The target is a MoaD/ThiS family protein from the TACK group.

Target sequence: MKKVIIRFVSVFAEKLGNERIVELDDNATLNDLIKLISRELEDVKTKGLIYVNYRFPEEGQFLNDGDVVLIMPLYAGG

Starting nanobody (VHH), numbered sequentially along the chain: EVQLVESGGGLVQPGGSLRLSCAASGFTISNYYMGWFRQAPGQEREFVAAINWSLDWTDYSDSAEGRFTISRDNAKNTVYLQMNSLKPEDTGVYFCARIDLGPDLGGRFVWGQGTQVTVSS

This is the structural model for those sequences.
Amino acid sequence: MKKVIIRFVSVFAEKLGNERIVELDDNATLNDLIKLISRELEDVKTKGLIYVNYRFPEEGQFLNDGDVVLIMPLYAGG
Amino acid sequence: EVQLVESGGGLVQPGGSLRLSCAASGFTISNYYMGWFRQAPGQEREFVAAINWSLDWTDYSDSAEGRFTISRDNAKNTVYLQMNSLKPEDTGVYFCARIDLGPDLGGRFVWGQGTQVTVSS
């Protein structure tokens, strides 16, 4: 098991809280994490941009223990 | 130097189609979120579409969903917006954008110059 930190920004933080720790299987990918929380993300009326450790995610990105997954709105607001 | 150059705009009748192109230089489009935005006179720029090929997803505004398709050609370092079933309310200047993560954890945009789309009878 590995622990990943989700940081929500702006409208995502307002609806889902600022931060969440999620336990995942040792071979979990970013897509696996997104599937786990997909219903909650859909309740926010905009799609989030996703970064892993503040970098653009790679295709098939694996998540490691202590990784930070940032979810922010496409527009950060004015 | 990073540049985005849009083309393919024009005058079209309602129900018509246009394909916009965004030629990028100074960076590789496959390493960034890329998007299309539009601006009608006296309005703020509004989101139209975005693409992230690393995550194999696209996103569309409610007004674009079902009518517009964002795509890319990595060999040409170019992003496209296929616009079908165009309506007068689609009129505006269309901007291509590279979408960066800003230092405040907000979006930071690198904009092109824009291409005019006019939908009129």

All structures and binding outcomes described here are computed predictions, not measurements.

## L105W in CDR3

L105W gives a poorer predicted binder than the starting design, which remains the parent sequence. The binder's Leu105 rests against target residues Val9, Tyr54 and Leu70. With tryptophan, the complex cannot be modelled reliably, perhaps because the rigid indole fits this nonpolar patch less well than leucine.

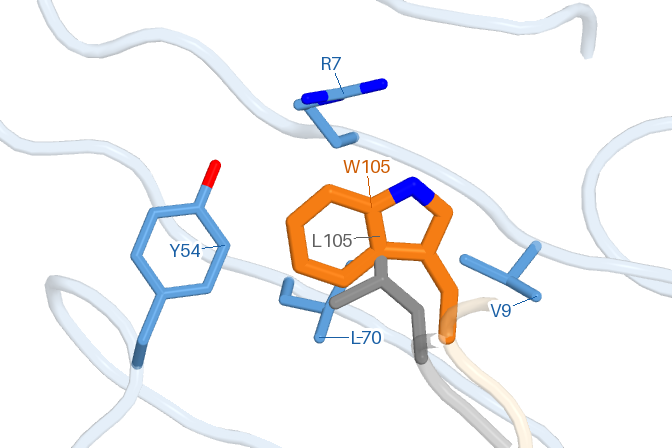
L105W near target Arg7, Val9, Tyr54 and Leu70, with the old side chain in gray, the new one in orange and target residues in blue. Here and below, any dashes link polar atoms that lie close in one sampled model; some don't hold up in repeat predictions, and the text doesn't count them.

## Y32I in CDR1

With Y32I, predicted affinity decreases sharply. The binder's Tyr32 only grazes target Phe56, yet the isoleucine variant has no dependable binding pose. So little contact does not explain the loss, though the ring might help shape CDR1.

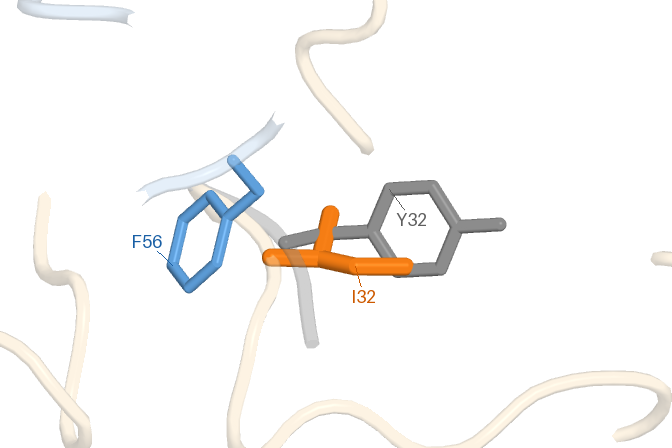
Y32I laid onto the parent's pose, beside target Phe56.

## D100E in CDR3

D100E leaves predicted binding about the same and is not adopted. Aspartate and the longer glutamate both sit at the fringe of target Tyr51. Elsewhere, binder Phe109 gains contact with target Tyr75, while binder Leu105 loses target Leu70.

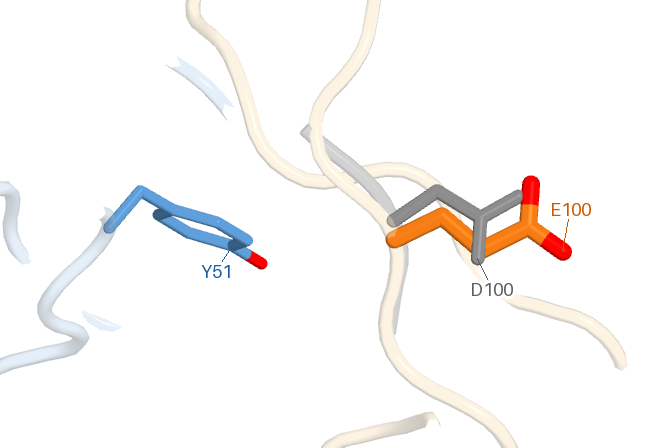
D100E beside target Tyr51.

## I99E in CDR3

The mutation I99E is predicted to destabilize the complex. The binder's Ile99 lies against target Leu74, whereas the glutamate variant cannot be placed with confidence. A polar, charged side chain is probably a poor partner for that leucine.

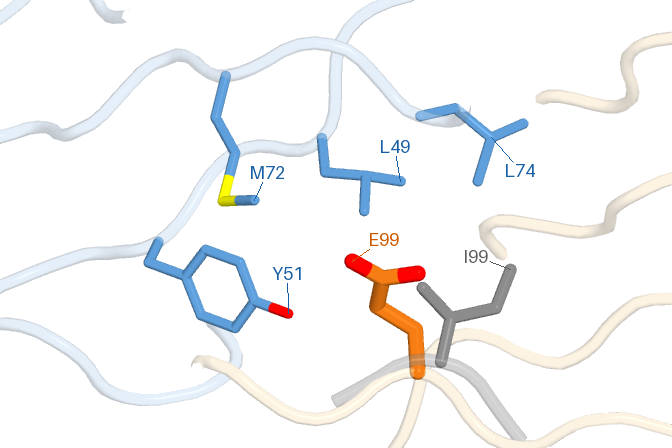
I99E with target Leu49, Tyr51, Met72 and Leu74.

## L101W in CDR3

Predicted binding is weaker with L101W. In the parent sequence, Leu101 nestles among target Tyr51, Tyr54, Leu70 and Met72. No reliable pose emerges for tryptophan, suggesting that this hydrophobic cluster is selective about size and shape.

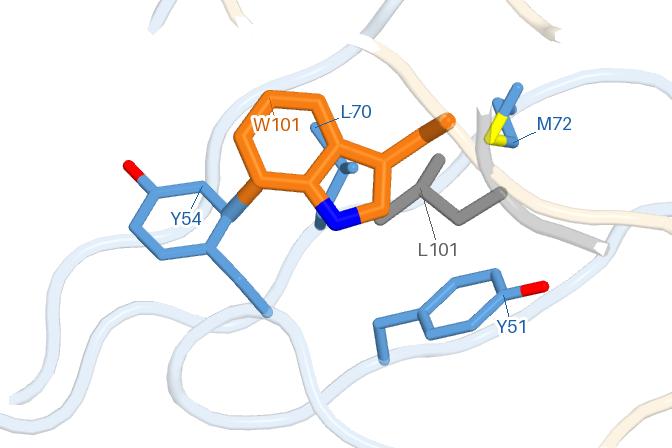
L101W among target Tyr51, Tyr54, Leu70 and Met72.

## L105K in CDR3

L105K is a much poorer predicted binder. Leucine's contacts with target Val9, Tyr54 and Leu70 give way to an uncertain pose, and lysine's charge may be unwelcome on that largely nonpolar surface. Together with L105W, this points to a preference for a medium-sized hydrophobic residue.

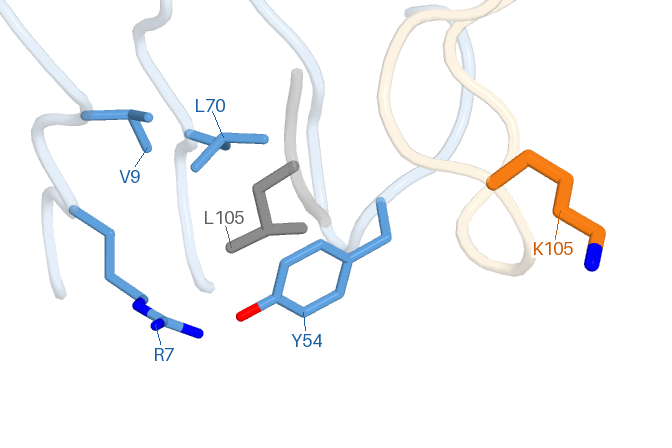
L105K laid onto the parent's pose, near target Arg7, Val9, Tyr54 and Leu70.

## F109Y in CDR3

Predicted affinity decreases with F109Y. The binder's Phe109 just brushes target Leu74, and adding a hydroxyl leaves the modelled complex poorly defined. That marginal contact offers no clear reason for the result.

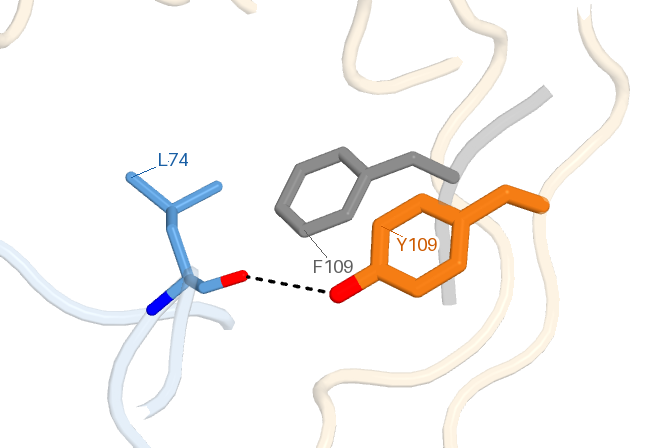
F109Y beside target Leu74.

## S54Y in CDR2

S54Y makes predicted binding weaker, so the parent sequence is still the starting design. The binder's small Ser54 fits against target Phe56 and Glu58. The tyrosine variant has no trustworthy pose, possibly because its ring needs more room than this site offers.

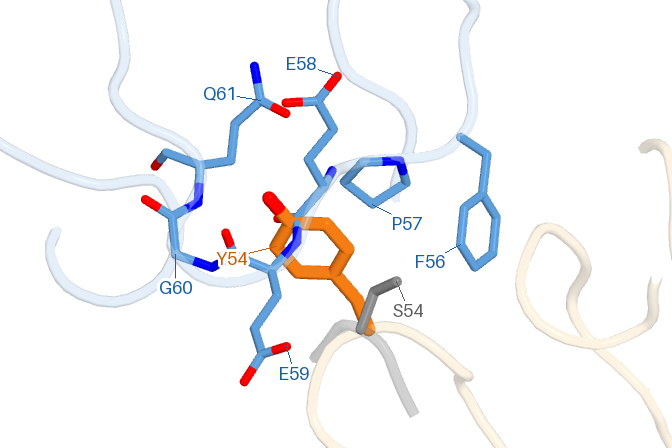
S54Y laid onto the parent's pose, along the target stretch from Phe56 to Gln61.

## G106F in CDR3

Predicted affinity is essentially unchanged by G106F, and glycine stays. The binder's Gly106 skims target Met72 and Ala76. Phenylalanine makes fuller contact with Ala76, but binder Ile99 loses its packing against target Leu74, so gain and loss may cancel.

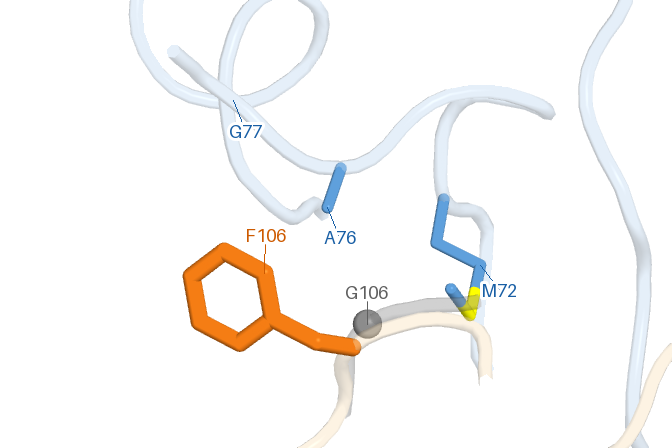
G106F near target Met72, Ala76 and Gly77.

## G107L in CDR3

G107L is a better predicted binder and becomes the parent sequence. The binder's Gly107 hardly reaches target Met72 and Ala76, whereas leucine settles against target Leu49, Met72 and Leu74. Covering these hydrophobic side chains appears to outweigh the contacts lost elsewhere: binder Phe37 with target Tyr75, and binder Leu105 with target Leu70.

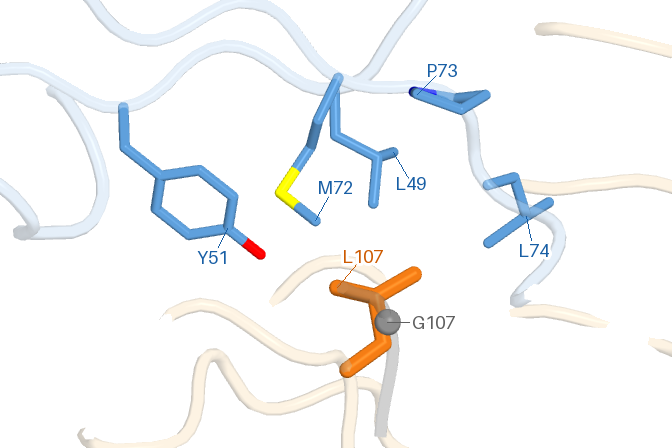
G107L with target Leu49, Tyr51, Met72, Pro73 and Leu74.

## Y33F in CDR1

Made on the new parent sequence, Y33F is predicted to destabilize the complex severely. The binder's Tyr33 lies against target Leu49, Tyr51 and Phe56 and hydrogen bonds to the backbone of target Ile50. Phenylalanine keeps the ring but lacks the hydroxyl, and the variant has no reliable pose. The hydrogen bond is therefore likely to be an important anchor.

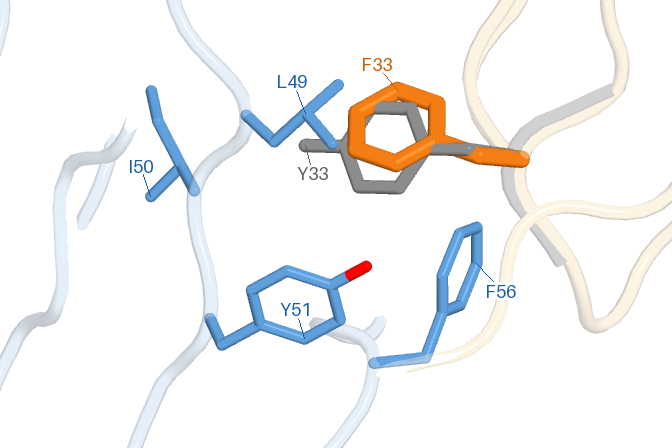
Y33F laid onto the parent's pose, with target Leu49, Ile50, Tyr51 and Phe56.

## W57M in CDR2

W57M has little effect on predicted binding and is not carried forward. The binder's Trp57 spans target Lys47, Gly48 and Leu49 and hydrogen bonds to the Gly48 backbone. Methionine only grazes target Ile50, and the backbone hydrogen bond between binder Thr58 and target Lys47 also disappears. These losses do not explain the neutral outcome, a reminder that a visible contact may be dispensable.

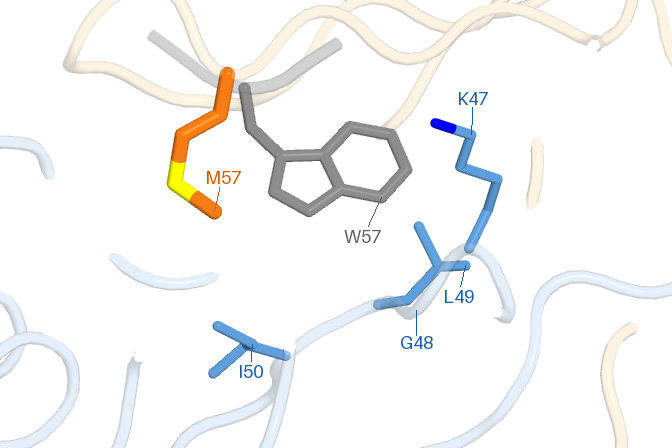
W57M near target Lys47, Gly48, Leu49 and Ile50.

## N31D in CDR1

With N31D, predicted affinity holds about steady, and the parent sequence is retained. Asparagine and aspartate both make only glancing contact with target Phe56, which may be why the added charge is tolerated. Binder Trp57 also picks up a contact with target Ile34, without evident benefit.

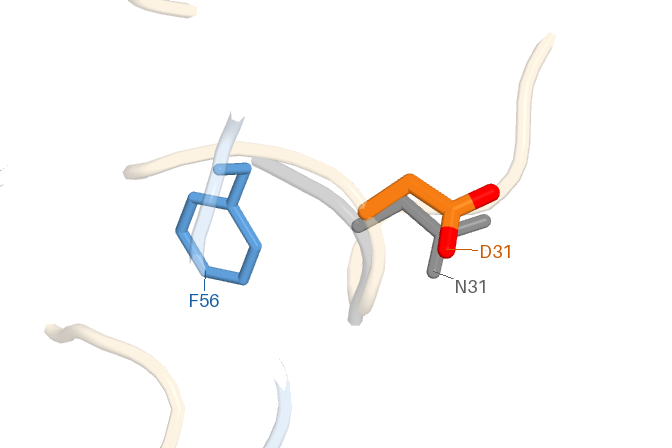
N31D beside target Phe56.

## L101G in CDR3

Predicted binding is far weaker with L101G. Glycine removes the side chain that fills the space among target Tyr51, Tyr54, Leu70 and Met72, and the binder's placement becomes uncertain. Lost hydrophobic packing is the likely cause, perhaps compounded by a more flexible loop.

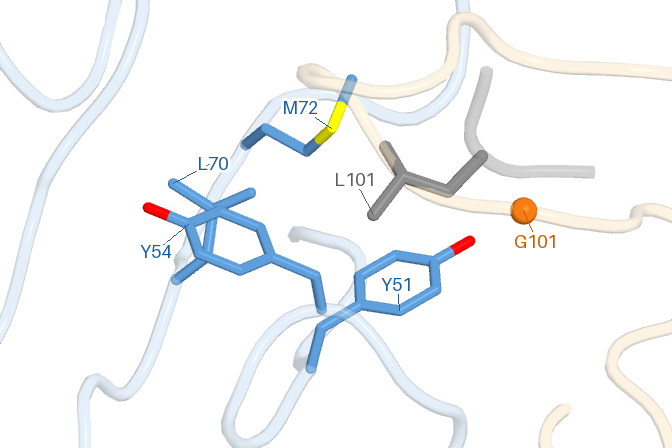
L101G among target Tyr51, Tyr54, Leu70 and Met72.

## N52A in CDR2

Predicted affinity increases greatly with N52A, which joins G107L in the parent sequence. Both asparagine and alanine contact target Phe56, and binder Ser54 now also reaches target Glu59. The contacts alone hardly account for so large a gain. A small methyl group may suit the aromatic ring better than a polar amide, which must shed water to be buried.

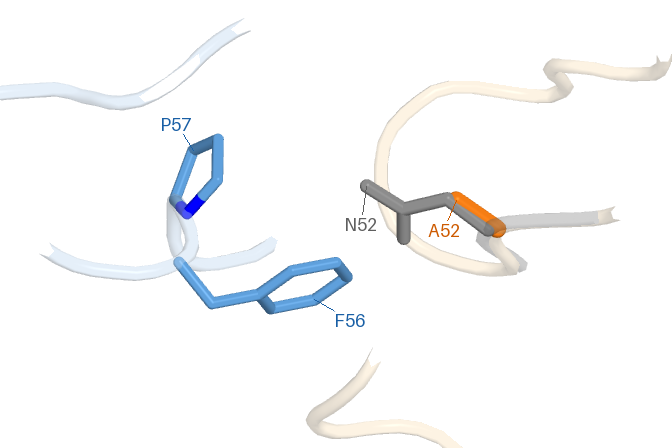
N52A beside target Phe56 and Pro57.

## L101I in CDR3

L101I is a poorer predicted binder than the updated parent sequence. Leucine contacts target Tyr51, Tyr54, Leu70 and Met72, but isoleucine keeps only Tyr51, and binder Ser54 loses target Phe56. Since the two side chains are isomers, shape seems to matter here as well as hydrophobicity, in keeping with the tryptophan and glycine variants.

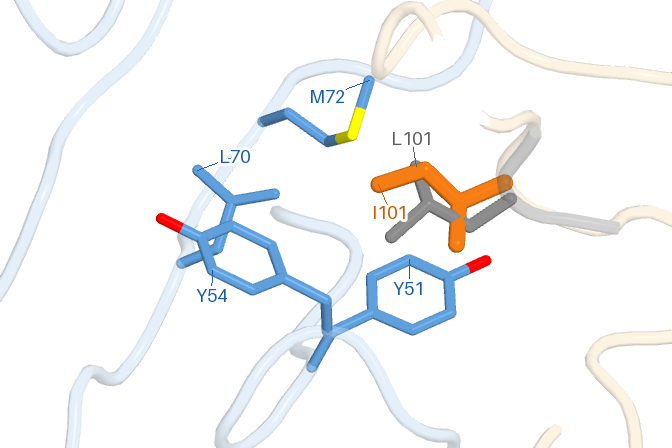
L101I among target Tyr51, Tyr54, Leu70 and Met72.

## I99S in CDR3

I99S is predicted to destabilize the complex. Isoleucine's packing against target Leu74 gives way to faint contacts with target Leu49, Tyr51 and Leu74, and binder Ser54 again loses target Phe56. As with glutamate, a polar residue seems unable to replace a hydrophobic one here.

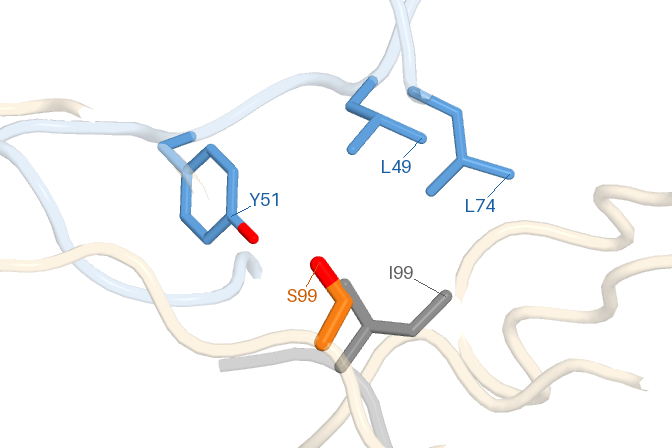
I99S with target Leu49, Tyr51 and Leu74.

## S54V in CDR2

S54V is predicted to stabilize the complex and is added to the parent sequence. Before the mutation, binder Ser54 contacts target Phe56 and Glu59 and hydrogen bonds to the backbone of target Pro57. Valine gives up that bond but lies along target Phe56, Pro57, Glu58 and Glu59, while binder Leu55 shifts from target Pro57 to target Asn31. Valine probably offers broader packing while staying compact enough to fit where tyrosine may not.

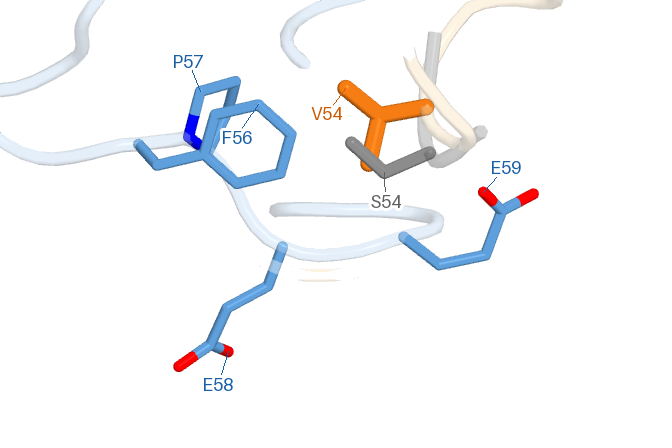
S54V along target Phe56, Pro57, Glu58 and Glu59.

## N31S in CDR1

N31S makes no appreciable difference to predicted binding and is not kept. Serine, like the binder's original Asn31, only skims target Phe56. Together with N31D, this suggests a peripheral position that accepts various small polar residues.

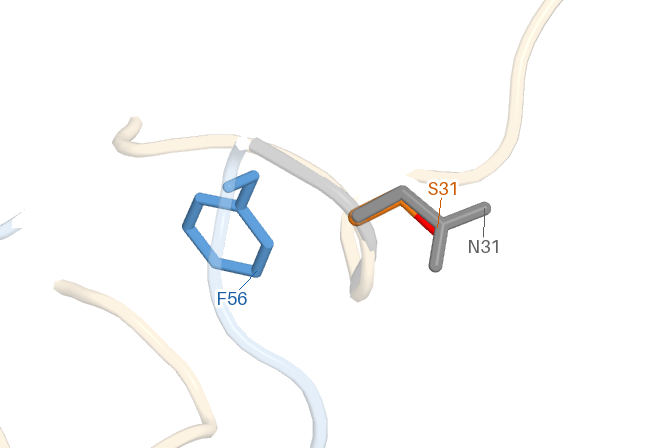
N31S beside target Phe56.

## The resulting design

The best design carries N52A, S54V and G107L. It is a far better predicted binder than the starting nanobody, and its interface is modelled with confidence.

Final sequence: EVQLVESGGGLVQPGGSLRLSCAASGFTISNYYMGWFRQAPGQEREFVAAIAWVLDWTDYSDSAEGRFTISRDNAKNTVYLQMNSLKPEDTGVYFCARIDLGPDLGLRFVWGQGTQVTVSS

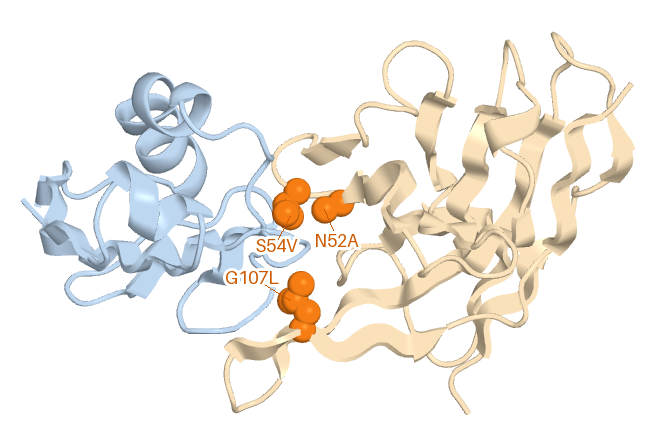
The whole final complex, with the target in pale blue, the binder in pale orange and the side chains of N52A, S54V and G107L as orange spheres.

## What this target wants from a binder

The predictions favor aliphatic CDR3 side chains over the target's hydrophobic surface. Binder Leu101 fits among target Tyr51, Tyr54, Leu70 and Met72, and binder Leu107 covers target Leu49, Met72 and Leu74. Binder Ile99 and Phe109 also meet target Leu74, while binder Leu105 rests on target Tyr54.

Around target Phe56, they favor tyrosine at binder position 33, with its hydrogen bond to the target's Ile50 backbone, and compact nonpolar residues in CDR2: alanine at 52 and valine at 54. Binder Tyr32 is worth keeping despite its scant contact. Binder positions 31, 57, 100 and 106 tolerate the mutations tried but gain nothing from them.

The binder changes that the predictions disfavor are polar residues at 99, a different size or branching at 101, lysine at 105, bulky aromatics at 54 or 105, removing the hydroxyl at 33 and adding one at 109.